# Shaping an antibody interface against papillomavirus E6

The starting design is an antibody Fv that sits across a loop, a helix and neighboring strands of the papillomavirus protein E6. None of these binders has been made or assayed, so all structures and binding effects are predictions.

Target: MEPVYSIPALCRLCRVTIDRLHLPCLFCHNVLSLGDLYSFMFKDLNVVIRGYRLFACCVNCLLISANYEMQQYYQCTANASTVQCLTRKSLLFLYVRCDVCMKPLSATEKFDCLTKNDEMHLVRSIWRGTCRLCRKK

Starting design: VH: EVQLVESGGGLVQPGGSLRLSCAASGYTPRALGINWVRQAPGKGLEWMGWISTNGGKAIYADSVKGRFTFSLDTSKSTAYLQMNSLRAEDTAVYYCARQEFLEGMAYWGQGTLVTVSS VL: DIQMTQSPSSLSASVGDRVTITCKASQNIEDYLAWYQQKPGKAPKALIYSADRLRSGVPYRFSGSGSGTDFTLTISSLQPEDFATYYCQQYYITPYTFGQGTKVEIK

This is the structural model for those sequences.
Amino acid sequence: MEPVYSIPALCRLCRVTIDRLHLPCLFCHNVLSLGDLYSFMFKDLNVVIRGYRLFACCVNCLLISANYEMQQYYQCTANASTVQCLTRKSLLFLYVRCDVCMKPLSATEKFDCLTKNDEMHLVRSIWRGTCRLCRKK
Amino acid sequence: EVQLVESGGGLVQPGGSLRLSCAASGYTPRALGINWVRQAPGKGLEWMGWISTNGGKAIYADSVKGRFTFSLDTSKSTAYLQMNSLRAEDTAVYYCARQEFLEGMAYWGQGTLVTVSS
Amino acid sequence: DIQMTQSPSSLSASVGDRVTITCKASQNIEDYLAWYQQKPGKAPKALIYSADRLRSGVPYRFSGSGSGTDFTLTISSLQPEDFATYYCQQYYITPYTFGQGTKVEIK
Repeated sequence: MEPVYSIPALCRLCRVTIDRLHLPCLFCHNVLSLGDLYSFMFKDLNVVIRGYRLFACCVNCLLISANYEMQQYYQCTANASTVQCLTRKSLLFLYVRCDVCMKPLSATEKFDCLTKNDEMHLVRSIWRGTCRLCRKK
Repeated sequence: EVQLVESGGGLVQPGGSLRLSCAASGYTPRALGINWVRQAPGKGLEWMGWISTNGGKAIYADSVKGRFTFSLDTSKSTAYLQMNSLRAEDTAVYYCARQEFLEGMAYWGQGTLVTVSS
Repeated sequence: DIQMTQSPSSLSASVGDRVTITCKASQNIEDYLAWYQQKPGKAPKALIYSADRLRSGVPYRFSGSGSGTDFTLTISSLQPEDFATYYCQQYYITPYTFGQGTKVEIK
């Protein structure tokens, strides 16, 4: 069984630039645009193999996935300060994804959550907060 | 409340053409696309293909590839199935079914009968 | 293509019986399996998605189980309105495919 491939790893393996990848979305089957490929790569997501086909996820279906998981796998809500108490960890050492777009939060974005004492959500055992882009609306 | 209504079925001669419509109403945030499924009299369900409501990617089953075309008019929330070069074995009830994220074909229309006969 | 094989093709049962229908995929489909109910002259109705998740409004006597290649639909206490044909369907990878159906009849 082989490891899961990132977009950069797949580009290296196939000896192509990212703009030449033709990956369908796992859910809607549309071929990912260049913007979709960058979104997938920067969100630290891995290509999925089903049968002998490779799939990624477009921006739209990732937004849908985030919403679906919130509704189906929501566990609790807590303010950022309370999350640190509950987990006994600084938020800086906790893996956090954005509620809306699923981007992993950077250290500075985690500081934003603490400074504003944001409401955070536990969904499928992963804490969710708000990234800077989604915070701007 | 999601509703799908097929229309356009009827009697057509072999070699003829027919266009079916699938009018959708009701919003869900998780709609992915429209499947077309048919059922010959006394037979099981046959998937004919799908069209994504975002981006319009269509995928066809081998049995209909080249003869059938899926399309969308997003302004009217309507999917279309254009059937060409119809054969007797295309006689069936034709359903549209809306795919929801991770939920399969969650919503079905009531179907429209297509009869291909001399 | 992934073939879906249902067992049995038909069965006779009485009201109140526990009914079990199986569905086998020709390759691993994880939990991307749905169950549909179709009554004569009617459109199919979605019962279960993701192998074991009951759709809203479907009676709790219906349940699904399984993952990978082997799946089961169970009706814990058959009711008169449950006499119908049942289909499994994979939505793991296109082309999506249905089982051949299982007809549940009175007696």

Numbering is sequential along each chain, not by an antibody scheme. Binder residues are marked VH or VL; unmarked residues belong to E6.

VH Phe101 lies against a largely hydrophobic patch of Phe27, Ile64, Ser65 and Tyr68, with VH Arg30 nearby on the same E6 helix. CDR-H2 holds the loop from Cys28 to Asn30, while VL meets the target's Arg50 and Arg53. Each trial alters the parent sequence, meaning the best design so far.

## VH Phe101 to Leu, VL Tyr92 to Asp, VL Thr94 to Asp

What comes of a smaller CDR-H3 side chain and two acids in CDR-L3? Predicted affinity decreases sharply. The original residues touch the hydrophobic patch, Arg50 and Arg53, but the variant cannot be placed reliably, and no single substitution can be blamed.

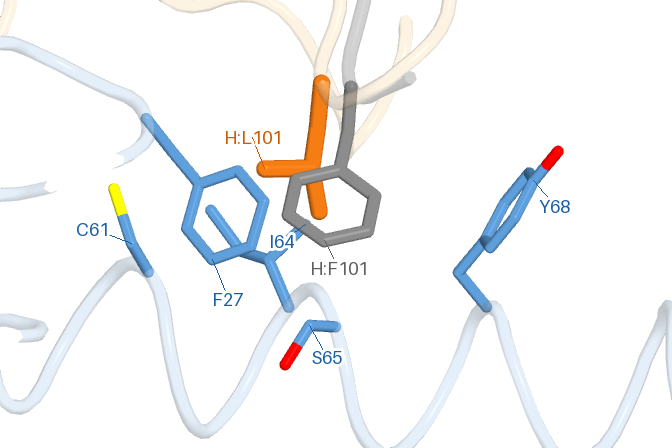
VH Phe101 (gray) to Leu (orange), with target Phe27, Ile64 and Tyr68 in blue. Only one of the repeated predictions is pictured each time, with dashes for its possible hydrogen bonds; the discussion ignores those that don't recur across predictions.

## VL Tyr92 to Phe

Does this CDR-L3 hydroxyl matter? Predicted affinity is essentially unchanged, and the parent sequence stays. Both residues rest against Arg50 and hydrogen-bond to it through their backbone, so the hydroxyl appears dispensable.

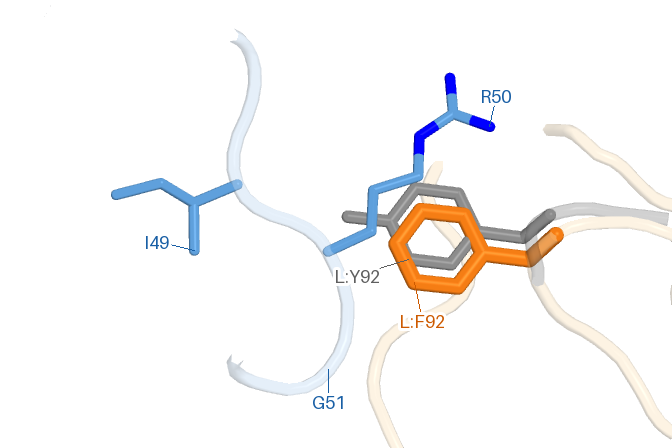
VL Tyr92 to Phe, beside target Ile49, Arg50 and Gly51.

## VH Trp50 to Gln, VL Tyr32 to Phe, VL Thr94 to Asn

How do two new amides and one less phenol hydroxyl fare? The variant is inferior by the score. Glutamine only grazes Cys28 and His29, which tryptophan covers, and the VL substitutions remove side-chain hydrogen bonds to Arg50 and Arg53. Any of these losses could contribute.

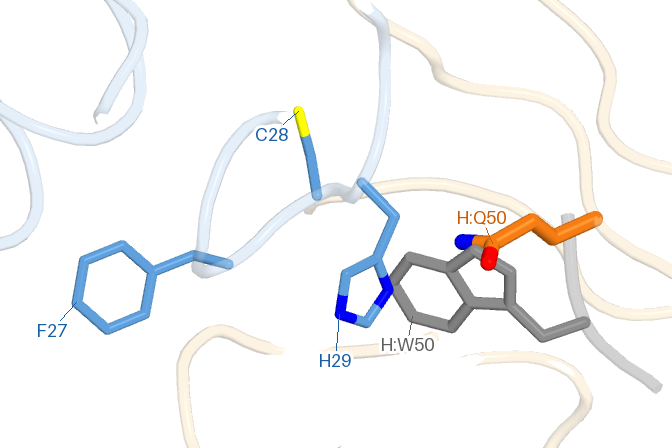
VH Trp50 to Gln, near target Phe27, Cys28 and His29.

## VH Lys57 to Thr, VH Phe101 to Asn

What if small polar residues enter CDR-H2 and CDR-H3? Predicted affinity decreases greatly, and no dependable pose emerges. In the parent sequence, the lysine contacts His29 and Asn30 and the phenylalanine covers the hydrophobic patch. Losing that ring is a plausible cause, though not an isolated one.

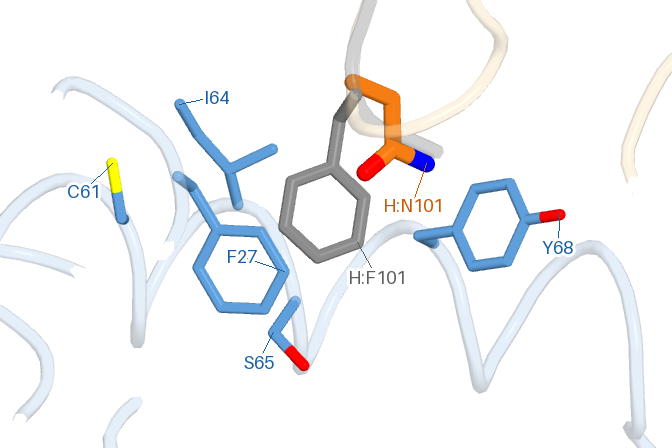
VH Phe101 to Asn, overlaid on the earlier pose, with target Phe27, Ile64 and Tyr68.

## VH Leu32 to Phe

What does a ring do at this CDR-H1 position? The score is about level, so leucine stays. Leucine touches only Phe27, whereas phenylalanine also reaches Cys28, Cys61 and Ile64. The contacts do not explain why the extra packing earns nothing.

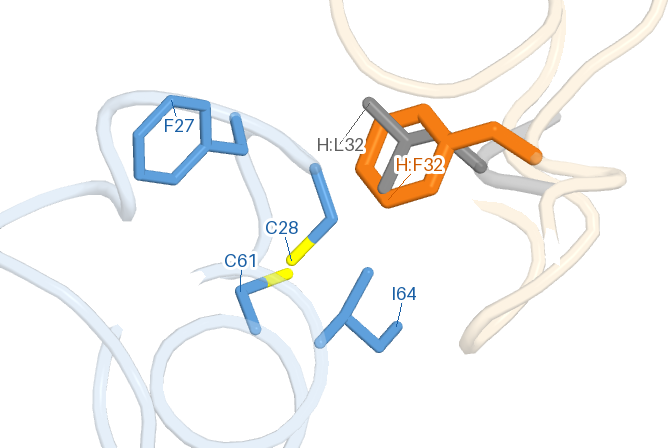
VH Leu32 to Phe, among target Phe27, Cys28, Cys61 and Ile64.

## VH Leu32 to His, VH Gly55 to Leu, VL Tyr96 to Val

How does the E6 loop respond to these three new neighbors? The design is far inferior by the score. Originally, leucine meets Phe27, glycine brushes Asn30 and tyrosine brushes His29. The new placement is uncertain, though replacing a flexible glycine might strain CDR-H2.

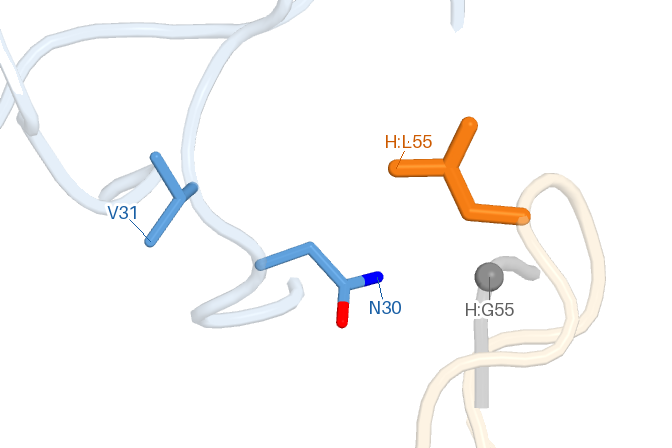
VH Gly55 to Leu, beside target Asn30 and Val31.

## VH Pro29 to Leu, VH Gly56 to Ala, VH Ile59 to Gly

What follows from redistributing flexibility in CDR-H1 and CDR-H2? Predicted affinity decreases steeply. The proline and glycine hardly contact E6, but the isoleucine leans on His29. Lost packing or altered loop shape could be responsible; without a trustworthy pose, both remain guesses.

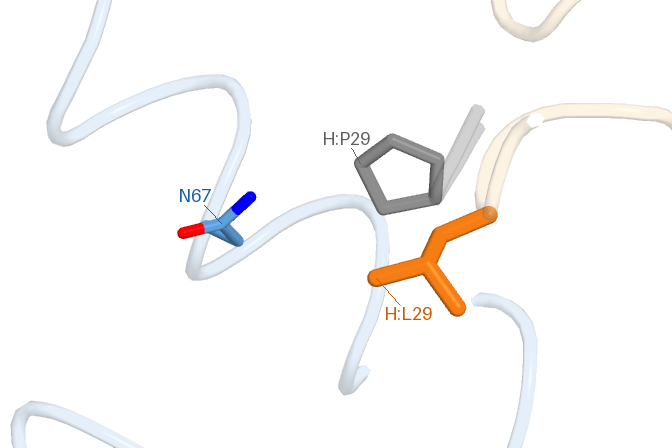
VH Pro29 to Leu, near target Asn67.

## VH Pro29 to Trp, VH Arg30 to Phe, VL Tyr49 to Ile

What about two CDR-H1 rings and a smaller framework residue? Predicted affinity holds steady, and the parent sequence is retained. VH Phe30 lies along Asn67, Tyr68 and Gln71, giving up arginine's hydrogen bond to Gln71, while VH Glu103 gains one to Tyr68. Tryptophan stays as peripheral as proline, and isoleucine loses tyrosine's faint helix contacts. Gains and losses may cancel.

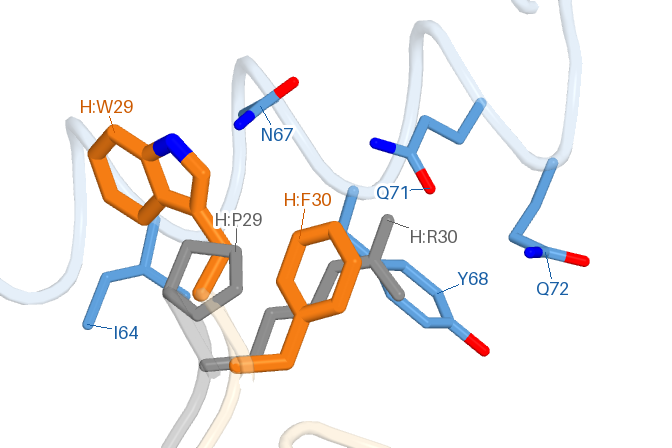
VH Arg30 to Phe and VH Pro29 to Trp, along target Ile64, Asn67, Tyr68 and Gln71.

## VH Arg30 to Tyr

How does tyrosine alone do here? Predicted affinity increases, and this becomes the parent sequence. Arginine's contacts with Ile64 and Gln71 give way to ring packing against Asn67 and Tyr68, and VH Glu103 hydrogen-bonds to Tyr68. A ring probably suits this helix face. Phenylalanine makes similar contacts, so its neutral result may reflect the missing hydroxyl or its companion substitutions.

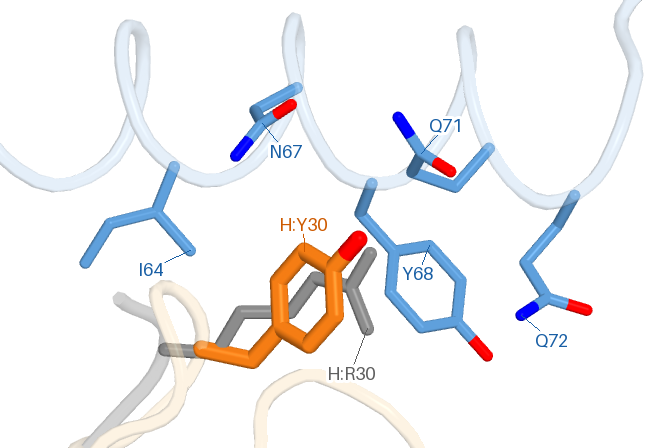
VH Arg30 to Tyr, with target Ile64, Asn67, Tyr68 and Gln71.

## VL Tyr96 to Arg

What happens when a lightly engaged CDR-L3 residue turns positive? The result is far inferior by the score. Tyrosine skims His29, and arginine skims both Phe27 and His29, but hydrogen bonds to Asn30, Arg50 and Tyr68 disappear elsewhere. The charge may unsettle the wider interface.

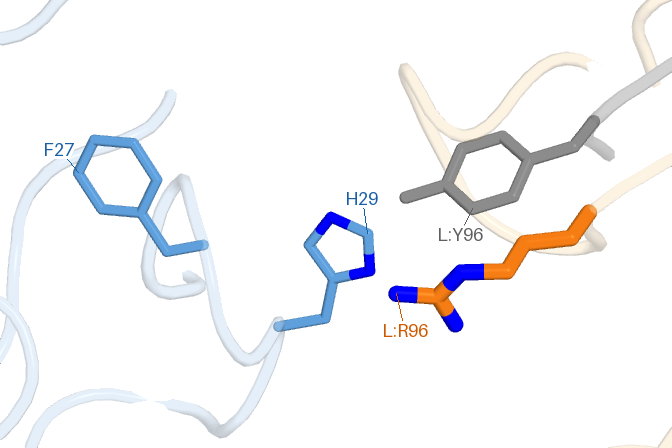
VL Tyr96 to Arg, near target Phe27 and His29.

## VH Tyr30 to Arg, VH Ser52 to Asn

What if arginine returns alongside a CDR-H2 amide? Predicted affinity decreases. Where serine simply touches Cys28, asparagine hydrogen-bonds to its backbone and to Asn30. However, arginine trades Asn67 for Ile64, VH Glu103 leaves Tyr68, and VH Lys57 loses its backbone bond to Asn30. Undoing the tyrosine likely accounts for part of the decline.

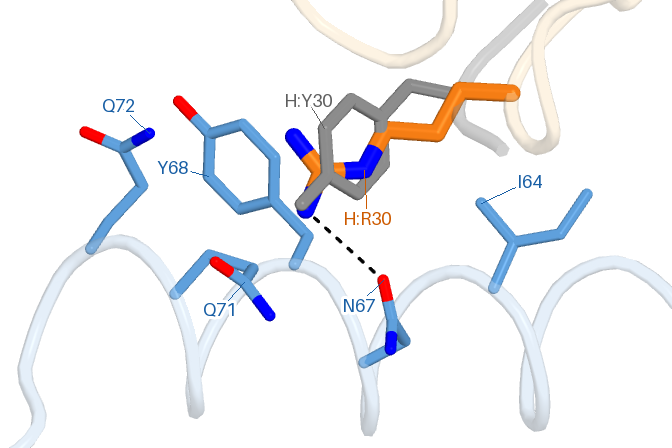
VH Tyr30 to Arg, against target Ile64, Asn67 and Tyr68.

## VH Leu32 to Asn, VH Gly56 to Gln, VL Tyr32 to Gln

How do amides in three different CDRs compare? They are inferior by the score. None touches E6 consistently, so the packing against Phe27, the faint contact with Asn30 and the bond to Arg50 all go. CDR-H2 also loses backbone hydrogen bonds to Asn30, suggesting a looser hold on that loop.

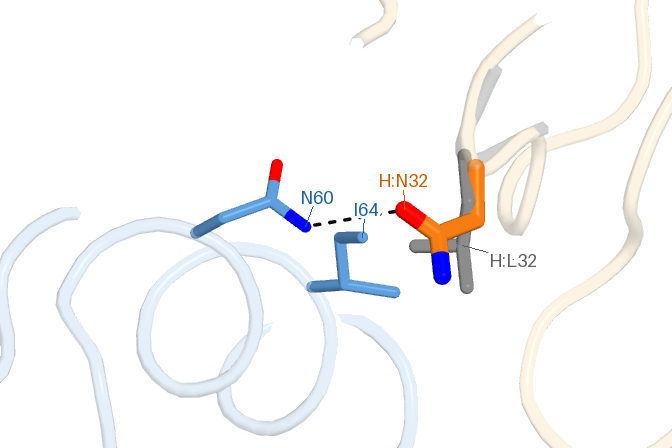
VH Leu32 to Asn, with the old binder overlaid on the new pose, near target Asn60 and Ile64.

## VH Pro29 to Met

Does a longer side chain matter at this edge of CDR-H1? Predicted affinity hardly moves, and proline remains. Methionine settles against Asn67, which proline only brushes, but this contact seems to be worth little.

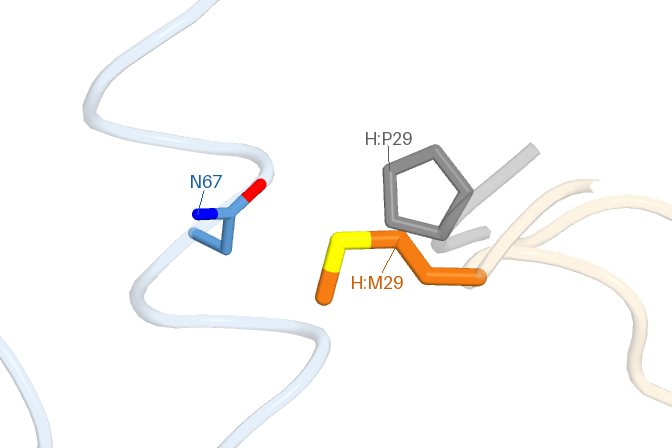
VH Pro29 to Met, beside target Asn67.

## VH Ile59 to Lys

What does a charge do at this hydrophobic CDR-H2 position? Predicted affinity decreases. Lysine preserves isoleucine's contact with His29 but brings its positive charge close to the target's Arg53, making repulsion a likely explanation.

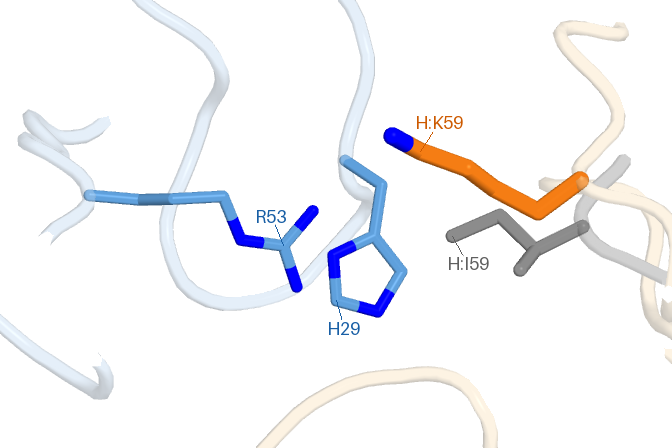
VH Ile59 to Lys, with target His29 and Arg53.

## VH Phe101 to Tyr, VL Tyr32 to Gln, VL Tyr49 to Phe

What if CDR-H3 gains a tyrosine while VL gives up two? The combination is superior by the score, and all three substitutions enter the parent sequence. VH Tyr101 keeps the hydrophobic packing and adds a hydrogen bond to Glu69. VL Gln32 nearly lets go of Arg50, but VL Glu30 forms a salt bridge to it, and VL Phe49 stays marginal. Either new interaction could help, though neither is tested alone.

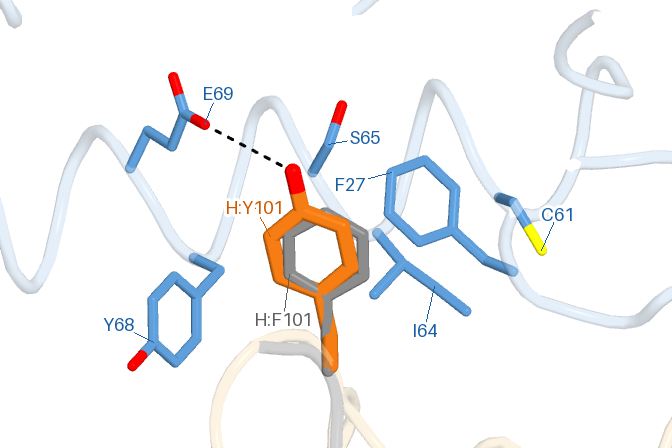
VH Phe101 to Tyr, among target Phe27, Ile64, Tyr68 and Glu69.

## VH Lys57 to Thr, VL Gln32 to Asp

How does threonine in CDR-H2 fare with an acid in CDR-L1? Predicted affinity increases, and both are kept. Threonine retains lysine's contacts with His29 and Asn30 and adds backbone and side-chain hydrogen bonds to Asn30. Aspartate turns a glancing contact with Arg50 into a salt bridge. The credit cannot be divided, but threonine's presence here suggests that VH Asn101 causes the decline in their earlier pairing.

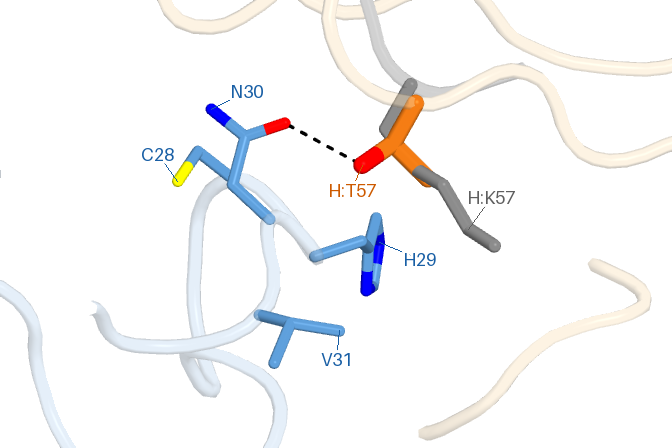
VH Lys57 to Thr, beside target His29 and Asn30.

## What E6 wants from a binder

The best design overall is: VH: EVQLVESGGGLVQPGGSLRLSCAASGYTPYALGINWVRQAPGKGLEWMGWISTNGGTAIYADSVKGRFTFSLDTSKSTAYLQMNSLRAEDTAVYYCARQEYLEGMAYWGQGTLVTVSS VL: DIQMTQSPSSLSASVGDRVTITCKASQNIEDDLAWYQQKPGKAPKALIFSADRLRSGVPYRFSGSGSGTDFTLTISSLQPEDFATYYCQQYYITPYTFGQGTKVEIK

It carries VH Arg30 to Tyr, VH Lys57 to Thr, VH Phe101 to Tyr, VL Tyr32 to Asp and VL Tyr49 to Phe. Its predicted affinity is far above the starting design's, and its interface is modelled with confidence.

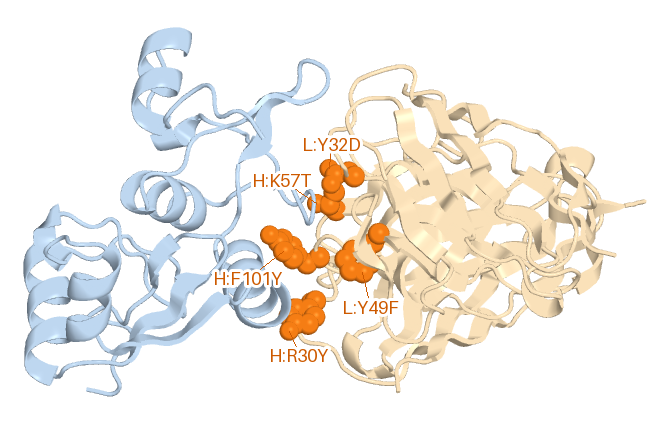
The final complex, with E6 pale blue, the binder pale orange and side chains that differ from the start as orange spheres.

Along the helix and Phe27, the predictions favor aromatic side chains: tyrosine at VH position 30 against Asn67 and Tyr68, and tyrosine at VH position 101, covering the hydrophobic patch while reaching Glu69.

At the E6 loop, they favor packing from VH Trp50 and VH Ile59 around His29, with small polar residues (VH Ser52, VH Asn54 and VH Thr57) bonding to Asn30. Near Arg50, they favor acids at VL positions 30 and 32, while VL Tyr92, VL Ile93 and VL Thr94 hold the two target arginines through packing and hydrogen bonds.

The predictions disfavor positive charge at VH position 59 and VL position 96. Less certainly, because the evidence comes from combined substitutions, they disfavor removing the rings at VH positions 50 and 101, replacing the CDR-H2 glycines at VH positions 55 and 56, or putting acids at VL positions 92 and 94. Extra bulk at VH positions 29 and 32 brings no predicted benefit.